# Designing an antibody against a Cercospora DUF4470 domain-containing protein

How does an antibody grip a surface that mixes charge, hydrophobic patches and loop backbone? This site, on a DUF4470 domain-containing protein from Cercospora, has acidic and basic side chains beside nonpolar ones on its helices, with a proline-containing loop nearby. A binder must cover the nonpolar surface without stranding polar groups that give up their water.

Every structure and outcome here is computed, and none rests on a binding measurement.

Target sequence: MASQQADTPVPSTIEWTHEMDRNLLILVLGAGGLNPPDLEKLAAAMSSIHQITFTAVDIGRQFDILQIEQRMLFSLYMG

Starting antibody variable domains: VH: EVQLVESGGGLVQPGGSLRLSCAASGFTFSDYWMHWVRQAPGKGLEWVASIHPGNGNTYYADSVKGRFTISADTSKNTAYLQMNSLRAEDTAVYYCARDLYGTYYPIGTFDYWGQGTLVTVSS VL: DIQMTQSPSSLSASVGDRVTITCRASQSINRLLAWYQQKPGKAPKLLIYSASRLQSGVPSRFSGSRSGTDFTLTISSLQPEDFATYYCQQYNSTPGTFGQGTKVEIK

This is the structural model for those sequences.
């Protein structure tokens, strides 16, 4: 079998709400930040809280967005 | 200041190969997702490929999968696009661009762009 | 893929005019939309991200808004340096996709 370019996981079509954003930031603070990130555990917790499926890719992507778009709130939480 | 400089474009026949380079400076290269975005003459913009130089993760547009390979050399602060099996529809100006956002995922909003390098695929 | 439909394809305007360009997404993209300006022979320049947030160094005459899947770029008083082609781009899902562009020309 010749080697093939592996498909990289893509995010789900979740429409993130302010409540979801808030809960993600709270969980990150409870985990002591993302170094090293445990995106699978965050995804499981978020899925349980909101009763929809979040994947590790979903969590990583939204965290990237929040670090830029919610920088002031992010600074207060991570501070 | 952030600078991105593309090179390696030129005229090539269908089925040929070409390697593009994007030399980066003014920021921590290993921290940002880097992208190639192309623009056919007189046409709009099309994302091509992405790499995170720090961890080596990549994504490709369906139109180039299996033919193009994106790579990065953090010791040289340079991203590369190896283009194989080139087709006439690959003719475009190729830009490299830096992602505004991402650490974990290539969000795909581009805050800094290079000047572009022209690739012409013609018999 | 999410399709982005820009209108108009081109427009003619005079310095001082209010210019409005629209972009419609084929499905929900939340607020994850960017606007770029591109002059001939130059790379695109990011103007607006997250539908309405101005990139650093962009004049305040540029503004963006969202109503559902309809997004608007407004130039409140067109200046000579604003004659260019404008692109929207969704980045809600991979692949991030661009509108076909709107060329703003001198009347």
């Amino acid at each position: 079998m010749a080697s093939q370019q592996a498909d990289t996981p893509v995010p789900s079509t979740i429409e993130w709400t302010h409540e979801m954003d808030r809960n993600l930031l709270i969980l990150v603070l409870g985990a002591g930040g993302l170094n090293p990130p445990d995106l699978e555990k965050l995804a499981a917790a978020m899925s349980s809280i909101h009763q929809i499926t979040f994947t590790a890719v979903d969590i990583g992507r939204q965290f990237d967005i929040l670090q830029i778009e919610q920088r002031m709130l992010f600074s207060l939480y991570m501070g | 200041e952030v600078q991105l400089v593309e090179s390696g474009g030129g005229l090539v026949q269908p089925g040929g190969s070409l390697r593009l380079s994007c030399a980066a400076s003014g920021f921590t290269f290993s921290d940002y997702w880097m992208h190639w975005v192309r623009q056919a003459p007189g046409k709009g913009l099309e994302w091509v490929a992405s790499i995170h130089p720090g961890n080596g993760n990549t994504y490709y547009a369906d139109s180039v999968k299996g033919r193009f390979t994106i790579s990065a050399d953090t010791s040289k602060n340079t991203a590369y696009l190896q283009m194989n099996s080139l087709r006439a529809e690959d003719t475009a100006v190729y830009y490299c661009a830096r992602d505004l956002y991402g650490t974990y995922y290539p969000i795909g909003t581009f805050d800094y762009w290079g000047q572009g390098t022209l690739v012409t695929v013609s018999s | 893929d999410i399709q982005m439909t820009q209108s108009p394809s081109s427009l003619s305007a005079s310095v001082g005019d209010r210019v409005t360009i629209t972009c419609r997404a084929s499905q929900s993209i939340n607020r994850l939309l960017a606007w770029y300006q591109q002059k001939p022979g130059k790379a695109p320049k990011l103007l607006i991200y997250s539908a309405s947030r101005l990139q650093s160094g962009v004049p305040s005459r540029f503004s963006g808004s969202r109503s559902g899947t309809d997004f608007t770029l407004t130039i409140s008083s067109l200046q000579p340096e604003d004659f260019a082609t404008y692109y929207c781009q969704q980045y809600n899902s991979t692949p991030g996709t661009f509108g076909q562009g709107t060329k703003v020309e001198i009347k």

Numbering is sequential along each chain. Antibody residues are marked heavy or light, and unmarked residues belong to the target. Each variant is compared with the baseline, the best design so far.

## Heavy tyrosine 105 to serine, light serine 50 to histidine

Computed binding stays about level, so the starting design remains the baseline. In CDR-H3, heavy Tyr105 lies against Pro11, Val57 and Arg61 and makes a backbone hydrogen bond to Asp64; serine keeps only the Arg61 contact. Light His50, in CDR-L2, still touches Glu69 but loses serine's hydrogen bond. New contacts from heavy Ile107 to Arg61, Asp64 and Ile68 may compensate.

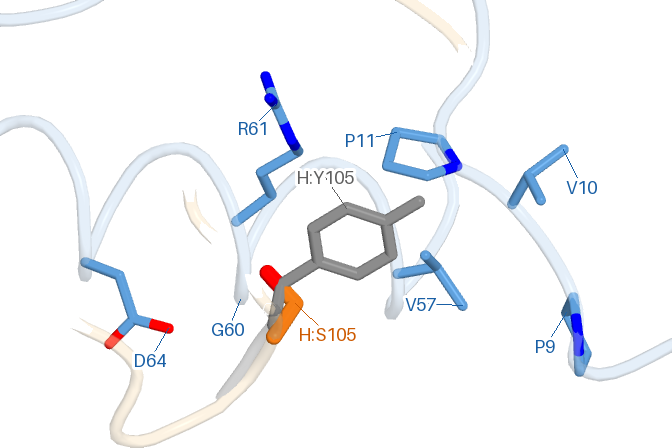
Heavy tyrosine 105 to serine near Pro11, Val57 and Arg61, with the old side chain gray, the new one orange and target residues blue. Throughout, dashed lines are the polar contacts of just the one model drawn; the text follows the consensus of the predictions, so the two can differ.

## Heavy threonine 103 to methionine, heavy glycine 108 to phenylalanine

This pair is expected to enhance affinity greatly and becomes the baseline. Both positions lie in CDR-H3. Heavy Met103 preserves the backbone hydrogen bond to Asp64. Heavy Phe108 grazes Thr8, Pro9 and Arg61, where glycine made no lasting contact. The antibody also shifts, bringing heavy Tyr59 against Ala6 and Asp7. The ring may fill a gap, but this variant cannot separate the two mutations.

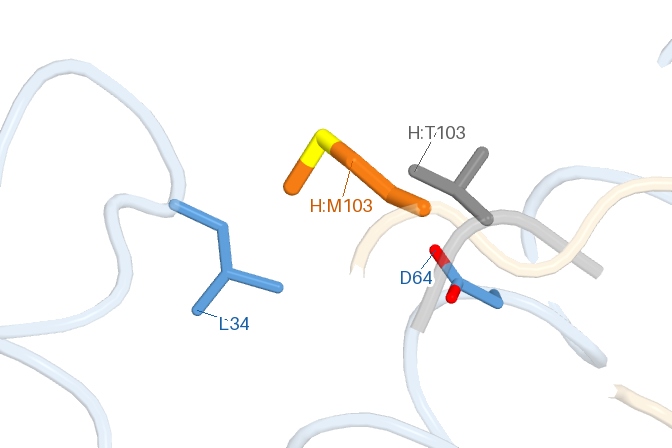
Heavy threonine 103 to methionine beside Leu34 and Asp64.

## Heavy tyrosine 105 to asparagine, light tyrosine 91 to glutamate

Computed binding goes down sharply, and no reliable complex emerges. In the baseline, heavy Tyr105 covers Pro9 and Val57, while light Tyr91 in CDR-L3 makes a backbone hydrogen bond to Arg61. Since serine was tolerated at heavy 105 earlier, losing that ring may not be the whole explanation; burying a glutamate could also be costly.

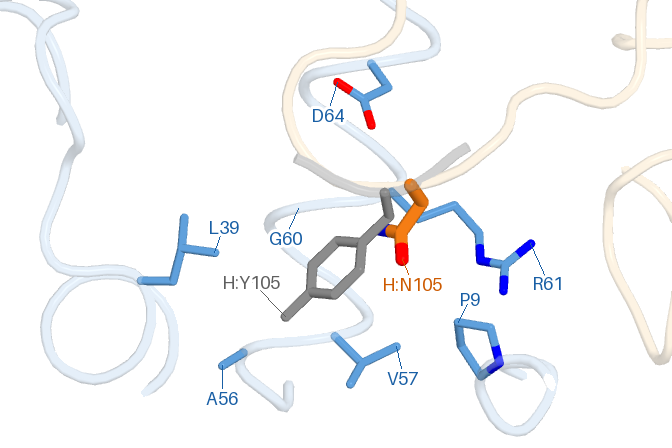
Heavy tyrosine 105 to asparagine near Pro9, Val57 and Arg61.

## Heavy threonine 58 to valine, light asparagine 30 to tryptophan

These mutations are expected to reduce affinity. Heavy 58, in CDR-H2, only brushes the target's N-terminal stretch with either side chain. In CDR-L1, light Trp30 retains contact with Glu15 but loses asparagine's hydrogen bond to the Ile14 backbone. A small amide plausibly suits exposed backbone better than a bulky ring.

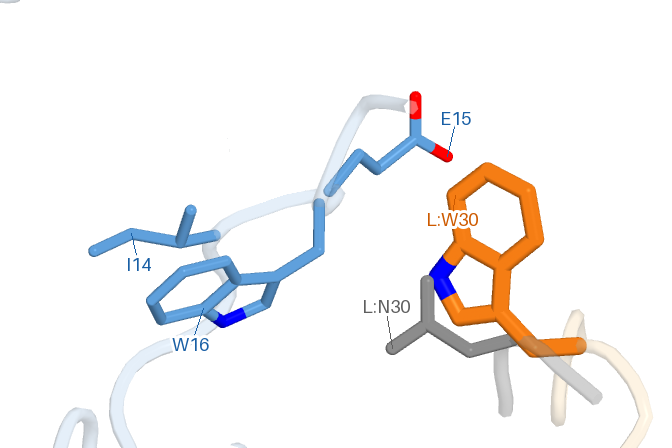
Light asparagine 30 to tryptophan beside Ile14, Glu15 and Trp16.

## Heavy methionine 103 to asparagine, light asparagine 30 to isoleucine

Predicted affinity falls steeply, and the antibody has no dependable placement. Isoleucine's side chain cannot replace the hydrogen bond from light Asn30 to Ile14. Heavy 103 bonds to Asp64 through its backbone, which asparagine could in principle still do, so its part is unclear.

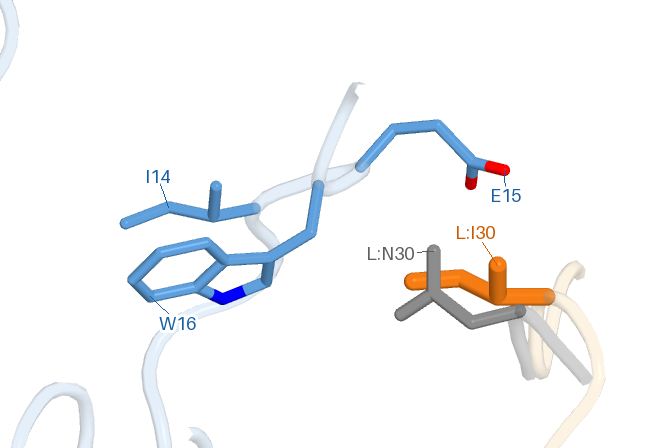
Light asparagine 30 to isoleucine, overlaid on the baseline pose near Ile14, Glu15 and Trp16.

## Light asparagine 30 to tyrosine, light threonine 94 to aspartate

Here computed binding drops a long way, leaving the binding mode uncertain. Besides the amide at light 30, the variant gives up light Thr94 in CDR-L3, which hydrogen-bonds to the Pro9 backbone and rests against Pro11 and Arg61. Aspartate might pair with arginine, but a charge is probably hard to bury beside those prolines.

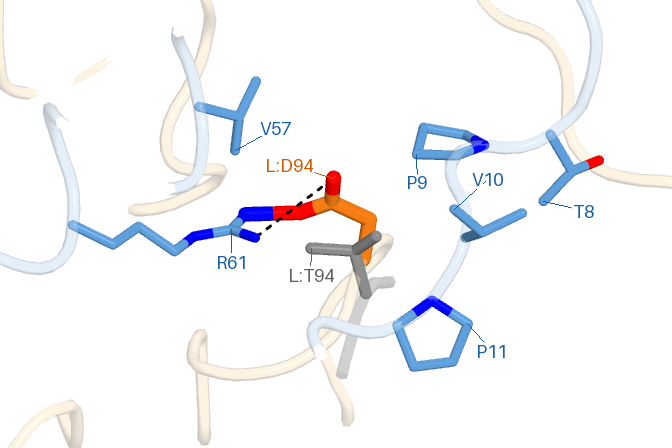
Light threonine 94 to aspartate near Pro9, Pro11 and Arg61.

## Heavy aspartate 31 to serine, heavy methionine 103 to threonine

Computed binding goes up, and both mutations enter the baseline. Heavy 31, in CDR-H1, has no persistent target contact before or after. The restored heavy Thr103 keeps the backbone bond to Asp64, adds a side-chain hydrogen bond to it, and nestles against Asp64 and Met78. Light Asn30 also gains a bond to the Trp16 backbone.

Threonine's hydroxyl and methyl seem to suit this mixed surface, though removing a negative charge at heavy 31 may help too. Methionine proves dispensable, which points to heavy Phe108 as the likelier source of the earlier gain.

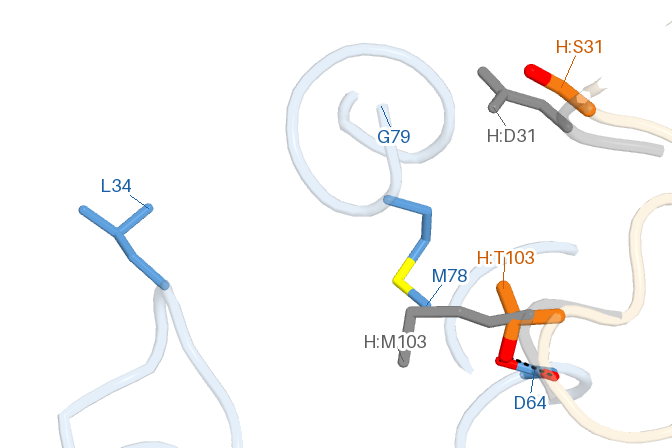
Heavy methionine 103 to threonine and heavy aspartate 31 to serine, shown with Asp64 and Met78.

## Heavy proline 106 to tryptophan, light asparagine 92 to lysine

The variant is expected to reduce affinity greatly. Heavy Trp106, in CDR-H3, keeps proline's backbone bond to Arg61. Light 92, in CDR-L3, goes from glancing contacts with Pro11 and Arg61 to hydrogen bonds with the Thr13 backbone and Arg61. However, the antibody moves, breaking heavy Lys65's salt bridge to Asp7 and heavy Thr103's backbone bond to Asp64. Those losses may outweigh the local gains.

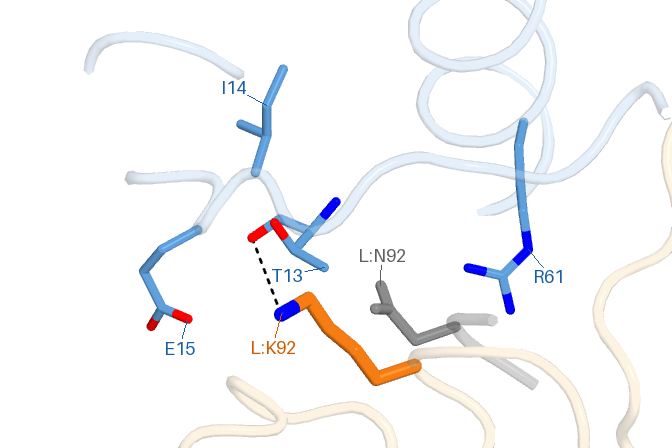
Light asparagine 92 to lysine near Thr13 and Arg61.

## Heavy tyrosine 101 to glycine, light leucine 32 to alanine

With both side chains trimmed, computed binding goes down. Heavy Tyr101 in CDR-H3 covers Ile68, which glycine scarcely reaches. Light Leu32 in CDR-L1 meets Ile65, and alanine loses that contact. Uncovering this hydrophobic helix face is the likely cost.

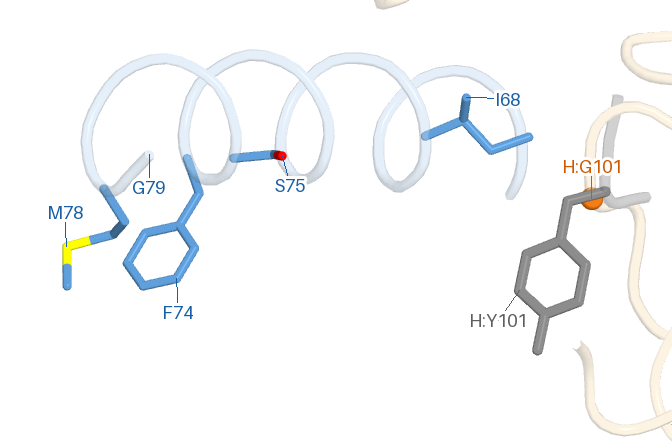
Heavy tyrosine 101 to glycine near Ile68 and Met78.

## Heavy leucine 100 to arginine, heavy phenylalanine 108 to asparagine

A large reduction in affinity is expected. Heavy Arg100, in CDR-H3, touches Ile68 as leucine did, but brings a charge to a nonpolar neighbor. Heavy Asn108 loses the ring's packing against Thr8 and Pro9, and light Thr94 comes away from Pro11 and Arg61. The phenylalanine may help brace this region.

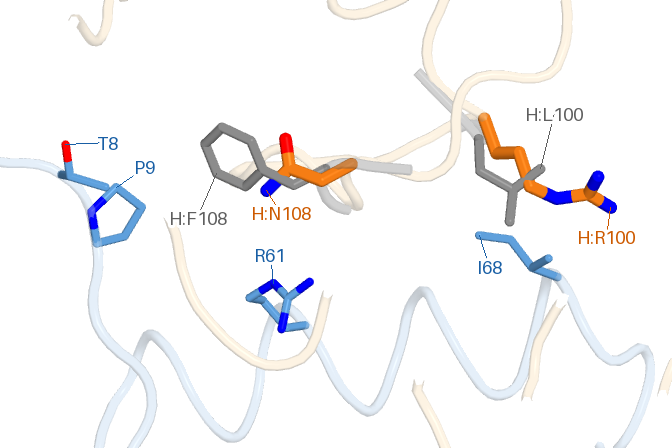
Heavy phenylalanine 108 to asparagine and heavy leucine 100 to arginine, with Thr8, Pro9 and Ile68.

## Heavy proline 106 to arginine, heavy phenylalanine 108 to arginine

Computed binding goes down. Both arginines form salt bridges with Asp7 in a shifted pose, replacing proline's backbone bond to Arg61 and phenylalanine's packing on Thr8 and Pro9. Heavy Lys65 loses its own bridge to Asp7, and heavy Arg108 sits close to the like-charged Arg61. The new ion pairs apparently cannot repay these costs.

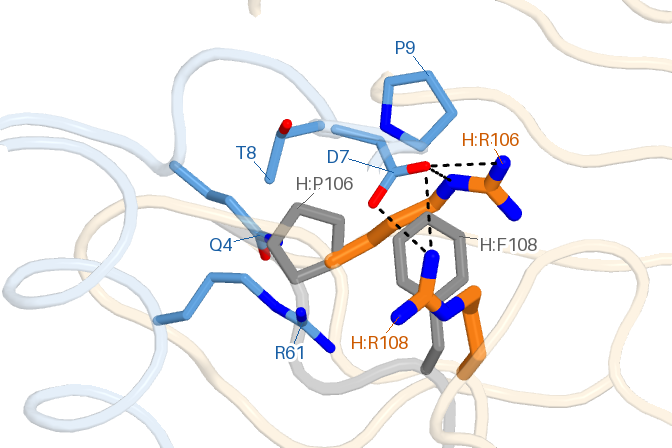
Heavy phenylalanine 108 to arginine and heavy proline 106 to arginine near Asp7, Pro9 and Arg61.

## Heavy tyrosine 105 to leucine, light arginine 53 to leucine

The two leucines are expected to reduce affinity. Heavy Tyr105 now spans Pro9, Ala56, Val57 and Arg61, whereas leucine reaches only Pro9. Light Leu53, in CDR-L2, still touches Glu69 but offers no opposite charge. Either change could matter, and the earlier serine result suggests that the ring's value depends on its surroundings.

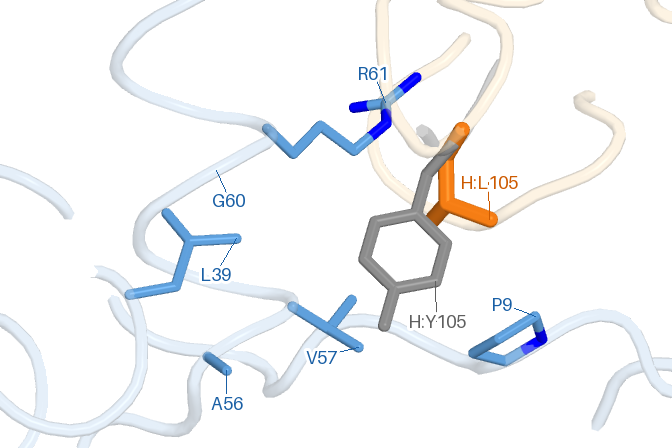
Heavy tyrosine 105 to leucine near Pro9, Ala56, Val57 and Arg61.

## Heavy tyrosine 59 to alanine, light arginine 31 to phenylalanine

Computed binding goes down heavily, with no trustworthy arrangement of the complex. Heavy Tyr59 in CDR-H2 supports the stretch from Ala6 to Pro9, and light Arg31 in CDR-L1 forms a salt bridge with Glu69. Alanine lacks the surface and phenylalanine the charge, so two anchors are probably lost together.

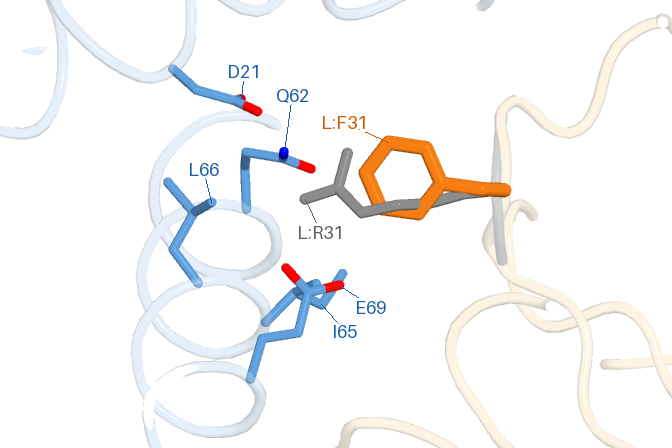
Light arginine 31 to phenylalanine, overlaid on the baseline pose near Ile65 and Glu69.

## Light leucine 32 to tryptophan, light arginine 53 to aspartate

Affinity is expected to be much lower, and the modelled docking is unreliable. Tryptophan may crowd Ile65, where light Leu32 fits. Aspartate at light 53 would face Glu69, plausibly turning attraction into repulsion.

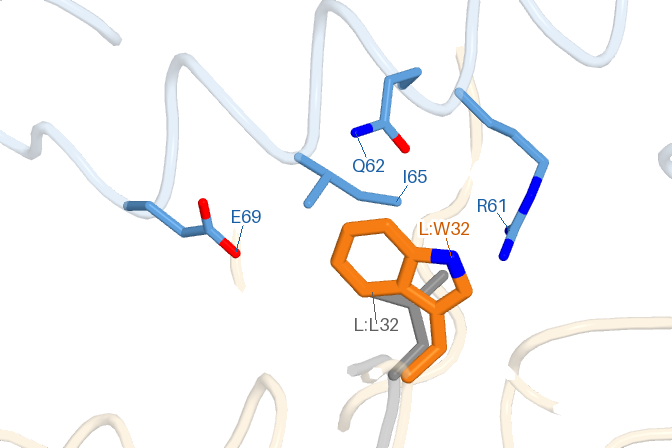
Light leucine 32 to tryptophan, overlaid on the baseline pose near Arg61, Ile65 and Glu69.

## Heavy glycine 56 to tyrosine, heavy proline 106 to arginine

This combination is expected to reduce affinity severely and yields no convincing complex. Heavy Gly56, in CDR-H2, has no regular target contact, but may allow a turn that tyrosine strains. Heavy Pro106 bonds to Arg61 through its backbone and may hold CDR-H3 in shape, consistent with the predicted losses whenever it is replaced.

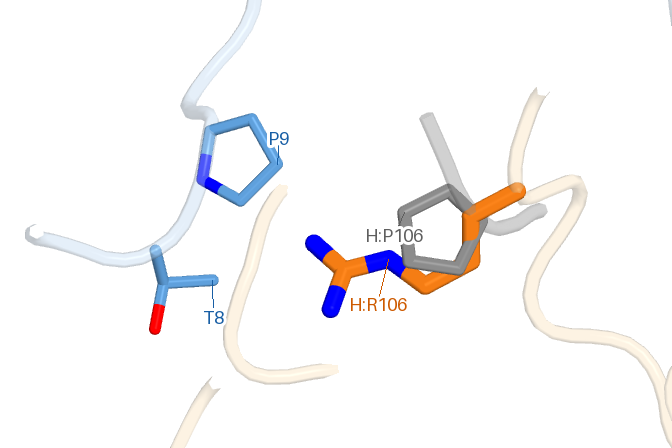
Heavy proline 106 to arginine, overlaid on the baseline pose near Thr8 and Pro9.

## What the target asks of a binder

The best design carries two net mutations, heavy aspartate 31 to serine and heavy glycine 108 to phenylalanine. Its predicted binding is far stronger than the starting design's, with moderate confidence in the interface.

Final sequence: VH: EVQLVESGGGLVQPGGSLRLSCAASGFTFSSYWMHWVRQAPGKGLEWVASIHPGNGNTYYADSVKGRFTISADTSKNTAYLQMNSLRAEDTAVYYCARDLYGTYYPIFTFDYWGQGTLVTVSS VL: DIQMTQSPSSLSASVGDRVTITCRASQSINRLLAWYQQKPGKAPKLLIYSASRLQSGVPSRFSGSRSGTDFTLTISSLQPEDFATYYCQQYNSTPGTFGQGTKVEIK

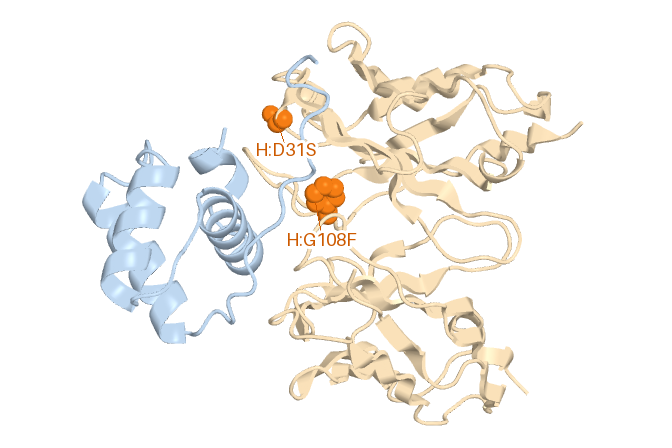
The final complex, with the target pale blue, the antibody pale orange and side chains that differ from the start as orange spheres.

Because mutations come in pairs, single-position lessons remain inferences. The predictions favor aromatic rings around Thr8 and Pro9, supplied by heavy Tyr59, Tyr105 and Phe108, and hydrophobic cover for Ile65 and Ile68 from light Leu32 and heavy Leu100, Tyr101 and Ile107.

Small polar side chains suit the hydrogen-bonding sites: heavy Thr103 at Asp64, light Asn30 at the Ile14 and Trp16 backbone, and light Thr94 at the Pro9 backbone. Arg61 is held by backbone bonds from heavy Pro106, heavy Ile107 and light Tyr91. Positive charges belong opposite the acids, with light Arg31 and Arg53 at Glu69, light Arg66 at Glu15 and heavy Lys65 at Asp7.

The predictions argue against bulky or nonpolar residues at light 30, replacing heavy Pro106, and shrinking the hydrophobic cover. They also disfavor acids beside Glu69 and new charges around Arg61, even where a salt bridge looks available.